# Reading side-chain changes in a minibinder against LptA

Target sequence, LptA from Alcaligenaceae: MKKRILLPLSLCLSFFSVFAPAQTIEPDTVILSDTLDYDDIKRQSIFSGNVILTRGNLDLRADRVEVNEQADGSQLAIATVKTSARVQARQETPEKFEVIKGESLRAEYHSGTEQLVLIGQAVLTRTICGKTIDSIRGERVVYNKKSDTYQALGGPQSADSQKRVRSIARPRAHIERAIAECKQKSN

Starting sequence of the 68-residue minibinder: MRRREARTMRLITPRGALLRFEYSDGEVDEAYIPKGMSRRERRRLILRLARRLARKGVPARLRFPRPS

LptA helps carry lipopolysaccharide to the bacterial outer membrane. The site of interest centres on its strand residues T29 to D39, with S45, F47 and Q75 nearby and D28, D40 and I41 in flanking loops. It mixes hydrophobic side chains with polar and acidic ones.

All structures and effects on binding here come from computation, not experiment. Each trial makes one change to the best design so far and is compared with it.

## Helix 1, the strands and the tail loop

Trial 1 makes R42M in the binder's helix 1. The starting design has no reliable placement on LptA, so none of its residues, R42 included, can be assigned contacts. The change is predicted to be damaging and is dropped. The variant's placement is also uncertain, though losing a positive charge could plausibly matter against a site rich in aspartates.

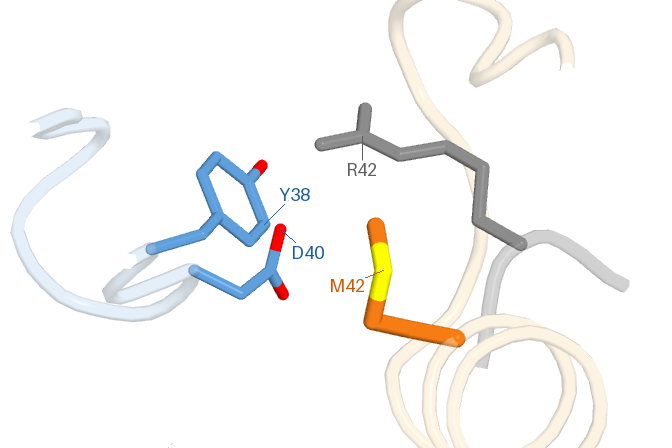
R42M is shown with target Y38 and D40, with the old side chain in gray, the new one in orange and target residues in blue. Dashes in these pictures mark polar contacts in a single prediction; some don't hold up in repeat predictions, and the text doesn't count them.

Trial 2 makes R61K in binder strand 4, where the arginine's partners are unknown. Lysine is predicted to be tolerated, but brings no gain and is not kept. Its contacts are unresolved too. Both side chains are long and positive, which may make them interchangeable here.

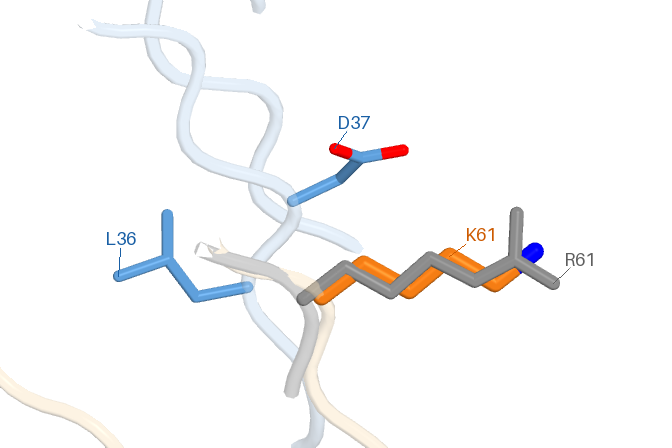
R61K is shown with target L36 and D37.

In trial 3, T13Y replaces a small residue of binder strand 1, its contacts undefined, with a large aromatic one. Predicted binding is essentially unchanged, so T13 stays. Y13 has no dependable contacts to explain why the extra bulk matters so little.

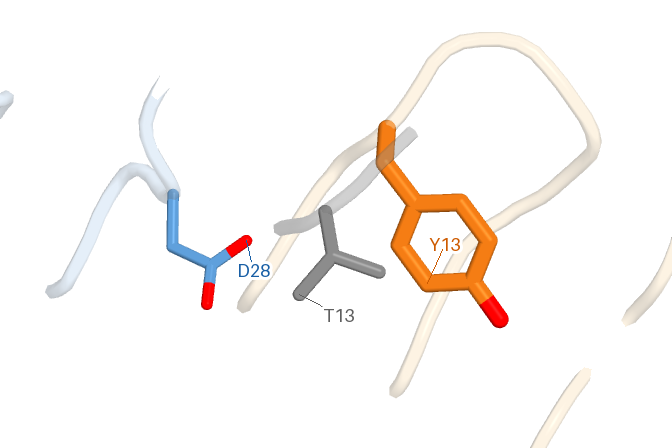
T13Y is shown with target D28.

Trial 4 moves next door with I12T, again without known partners for the old residue. The change is predicted to be neutral, and I12 remains. The binder still cannot be placed, but both residues branch at the beta carbon and suit strands, so the local structure may be preserved.

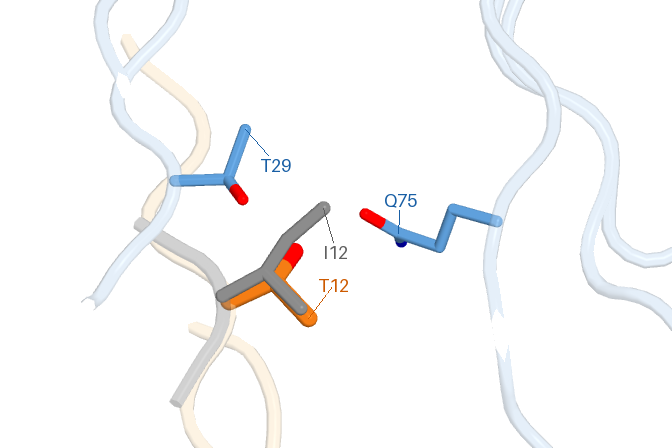
I12T is shown with target T29 and Q75.

Trial 5 returns to the unplaced arginine of strand 4 with R61P. This is predicted to be damaging and is discarded. No trustworthy contacts emerge, but proline lacks a backbone NH and fits strands poorly, so the likely cost lies in the backbone.

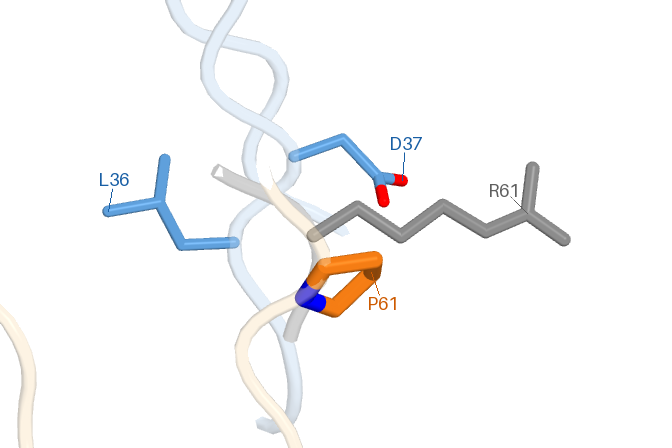
R61P is shown with target L36 and D37.

Trial 6 replaces the same arginine with a short hydrophobic residue, R61V. Valine is predicted to be tolerated, without displacing the starting design. Its contacts are unknown, yet the substitutions at this position together suggest that a strand-compatible backbone matters more than charge or length.

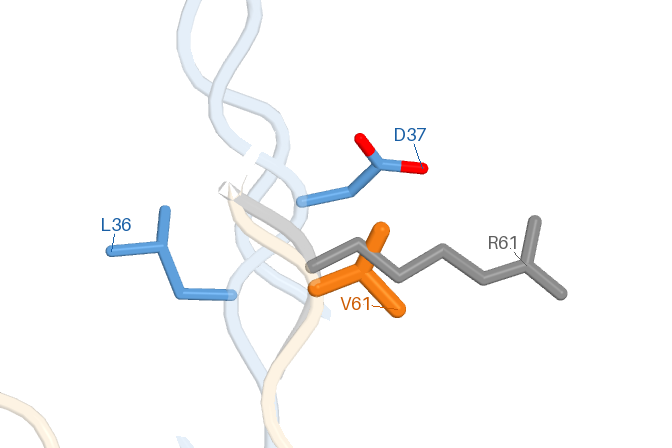
R61V is shown with target L36 and D37.

Trial 7 makes P65F in the binder's tail loop, where the proline has no established partner. The prediction is that this damages binding, so P65 stays. With the variant's placement uncertain, contacts offer no explanation; the loop may depend on proline's rigidity.

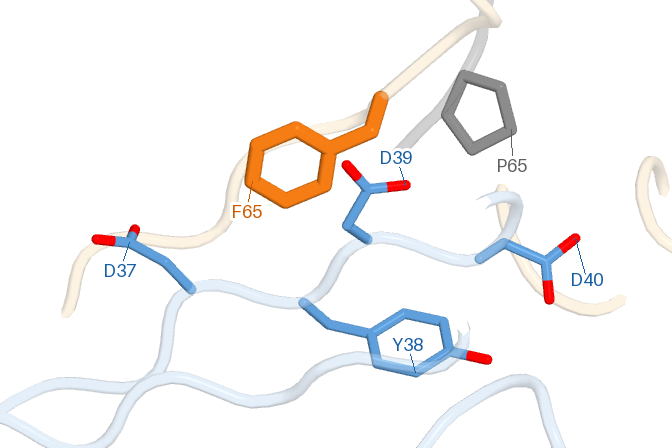
P65F is shown with target D37, Y38, D39 and D40, with the old binder laid onto the new pose.

In trial 8, I46N makes a hydrophobic residue of binder helix 1 polar, its original contacts being undetermined. The change is predicted to be damaging and is rejected. N46 cannot be located on the target either. Asparagine offers less nonpolar surface and favors helices less, and either property could be responsible.

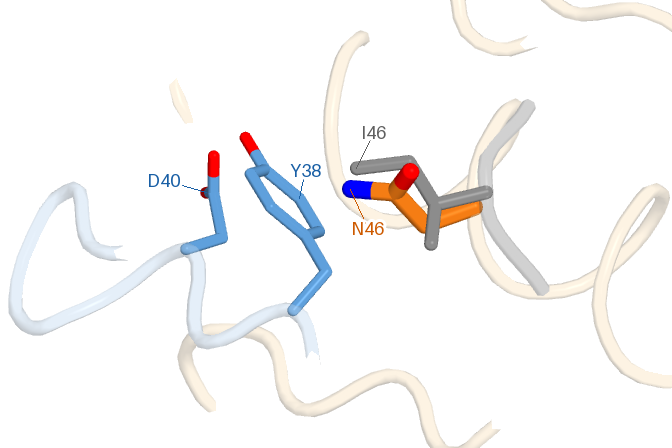
I46N is shown with target Y38 and D40.

Trial 9 makes L19I in binder strand 2, at a leucine with no assigned contacts. Isoleucine is predicted to be tolerated, and the start remains the best design so far. This variant can be placed on LptA, with I19 resting against target Y38. The similar size and hydrophobicity of the two isomers may explain the even result.

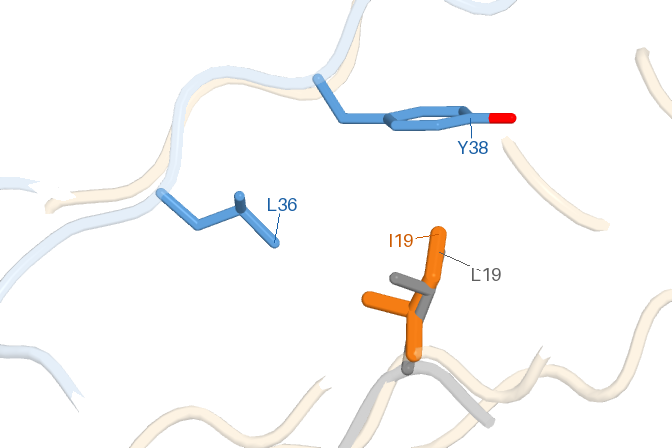
L19I is shown with target L36 and Y38.

## Along strand 1

Trial 10 makes R10K in binder strand 1, where the arginine's contacts are likewise undefined. The change is predicted to be strongly advantageous and is carried forward. K10 has a well-defined position: its backbone hydrogen-bonds to the backbone of target I31, and it also hydrogen-bonds to target S45 and lies against F47. Since the charge is unchanged, shape is the likely cause. Lysine's slimmer tip may fit where arginine's broad guanidinium group does not, letting the binder and target strands pair.

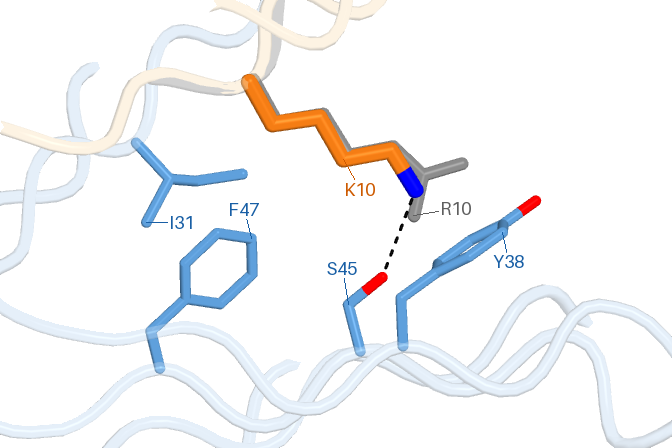
R10K is shown with target I31, Y38, S45 and F47.

Trial 11 adds T8V to the K10 design. Binder T8, in the same strand, shares a backbone hydrogen bond with target S33 and touches L36. Valine is predicted to be advantageous and joins the best design so far. V8 keeps both interactions and adds packing against target S33 and T35. Exchanging a hydroxyl for a methyl preserves the branched shape while probably giving a better nonpolar fit beside L36.

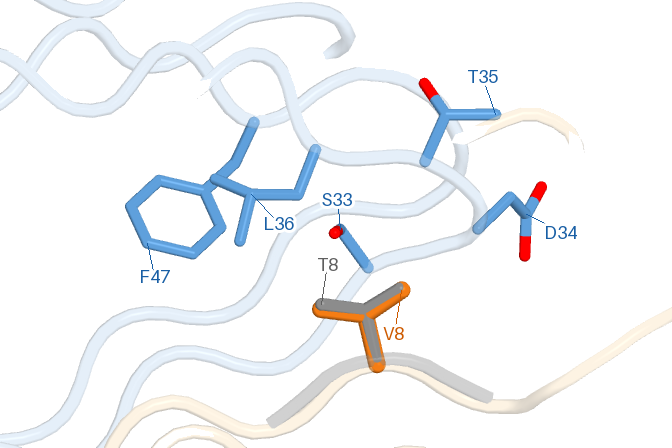
T8V is shown with target S33, D34, T35, L36 and F47.

## The flanks of the site

Trial 12 makes I46L in binder helix 1, where I46 now sits against target Y38 and D40. The swap is predicted to be tolerated, and is not adopted. L46 keeps the same partners; elsewhere, binder R42 gains packing against target D40 while binder F64 loses it. Taken with I46N, this suggests that the position needs hydrophobic bulk but accepts different branching.

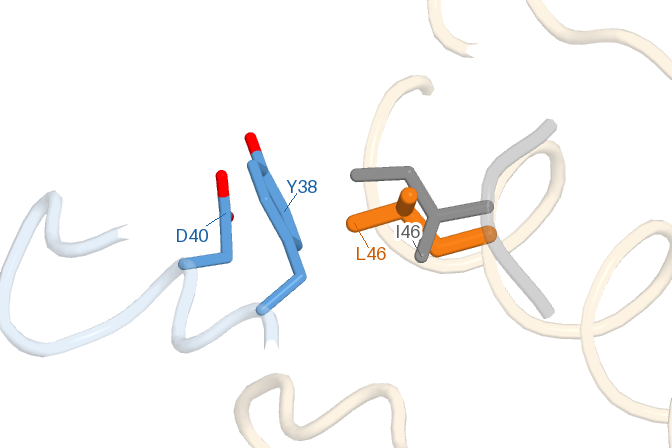
I46L is shown with target Y38 and D40.

Trial 13 makes R7N in binder strand 1, at an arginine that only grazes target S33. The predicted effect is neutral, so R7 stays. N7 makes the same glancing contact, suggesting that neither side chain contributes much to the interface.

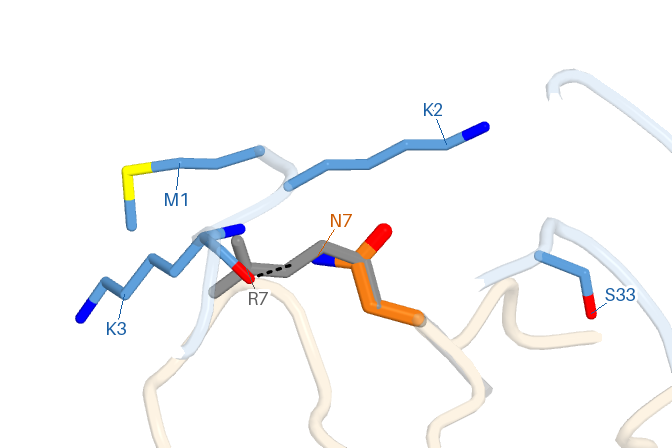
R7N is shown with target M1, K2, K3 and S33, with the old binder laid onto the new pose.

In trial 14, P65R replaces the tail-loop proline, which now leans on target I41. Arginine is predicted to be damaging and is set aside. R65 also meets I41, so the contacts do not explain the loss. As with P65F, giving up proline's backbone constraint is a plausible cause.

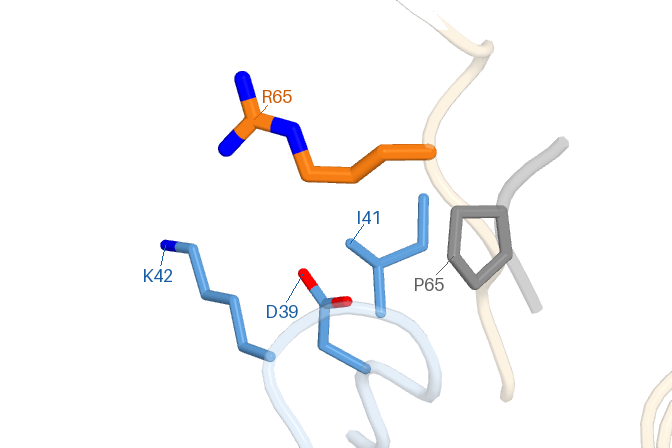
P65R is shown with target D39, I41 and K42, with the old binder laid onto the new pose.

Trial 15 makes F64P in the same loop, where the binder's phenylalanine lies against target D40. This change is predicted to be advantageous and is kept. P64 only brushes target D40 and I41, and binder P65 loses its packing against I41, lying against D40 in the resulting model. Added contact therefore does not account for the gain. Consecutive prolines may stiffen the tail, or it may help to remove a bulky nonpolar ring from beside a carboxylate.

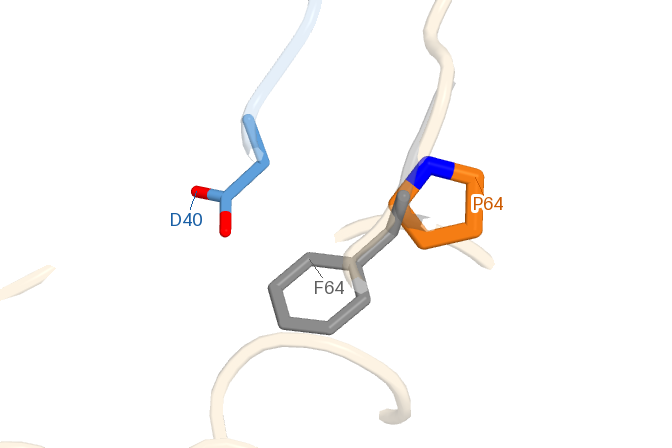
F64P is shown with target D40.

## The whole interface

The best design overall combines R10K, T8V and F64P, and is predicted to bind far better than the start, with a confidently modelled interface.

Its sequence is: MRRREARVMKLITPRGALLRFEYSDGEVDEAYIPKGMSRRERRRLILRLARRLARKGVPARLRPPRPS

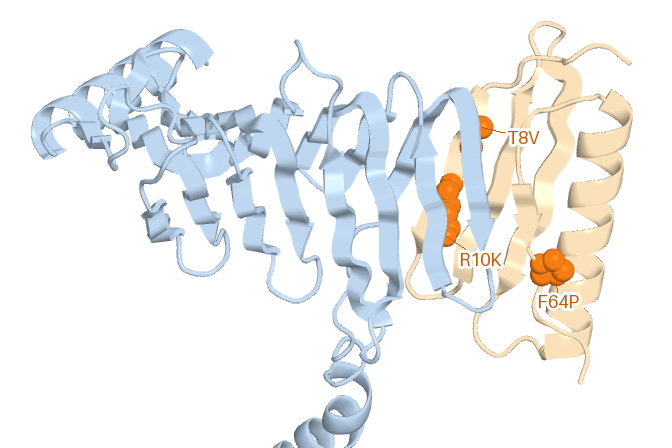
The final complex is shown with LptA in pale blue, the binder in pale orange and the side chains that differ from the start as orange spheres.

The predictions favor a binder that pairs with LptA backbone to backbone. In strand 1, binder V8, K10 and I12 hydrogen-bond to target S33, I31 and T29, respectively. In strand 4, binder R61 pairs with target L36 and Y38, and binder R63 with Y38 and D40.

On that framework, the strongest preference is for lysine over arginine at binder position 10, beside target S45 and F47, followed by valine over threonine at position 8, beside target L36. Leucine or isoleucine suits positions 19 and 46, against target Y38. Arginine is favored over methionine at 42, consistent with its salt bridge to target D40 in the final model, and proline is favored at 64 and 65. Positions 7, 12 and 13 appear more permissive, though each is tested only once, the latter two before the binder has a reliable placement.

The predictions argue against proline in the pairing strand at 61, asparagine at the hydrophobic position 46, losing the arginine at 42, and bulky replacements for P65.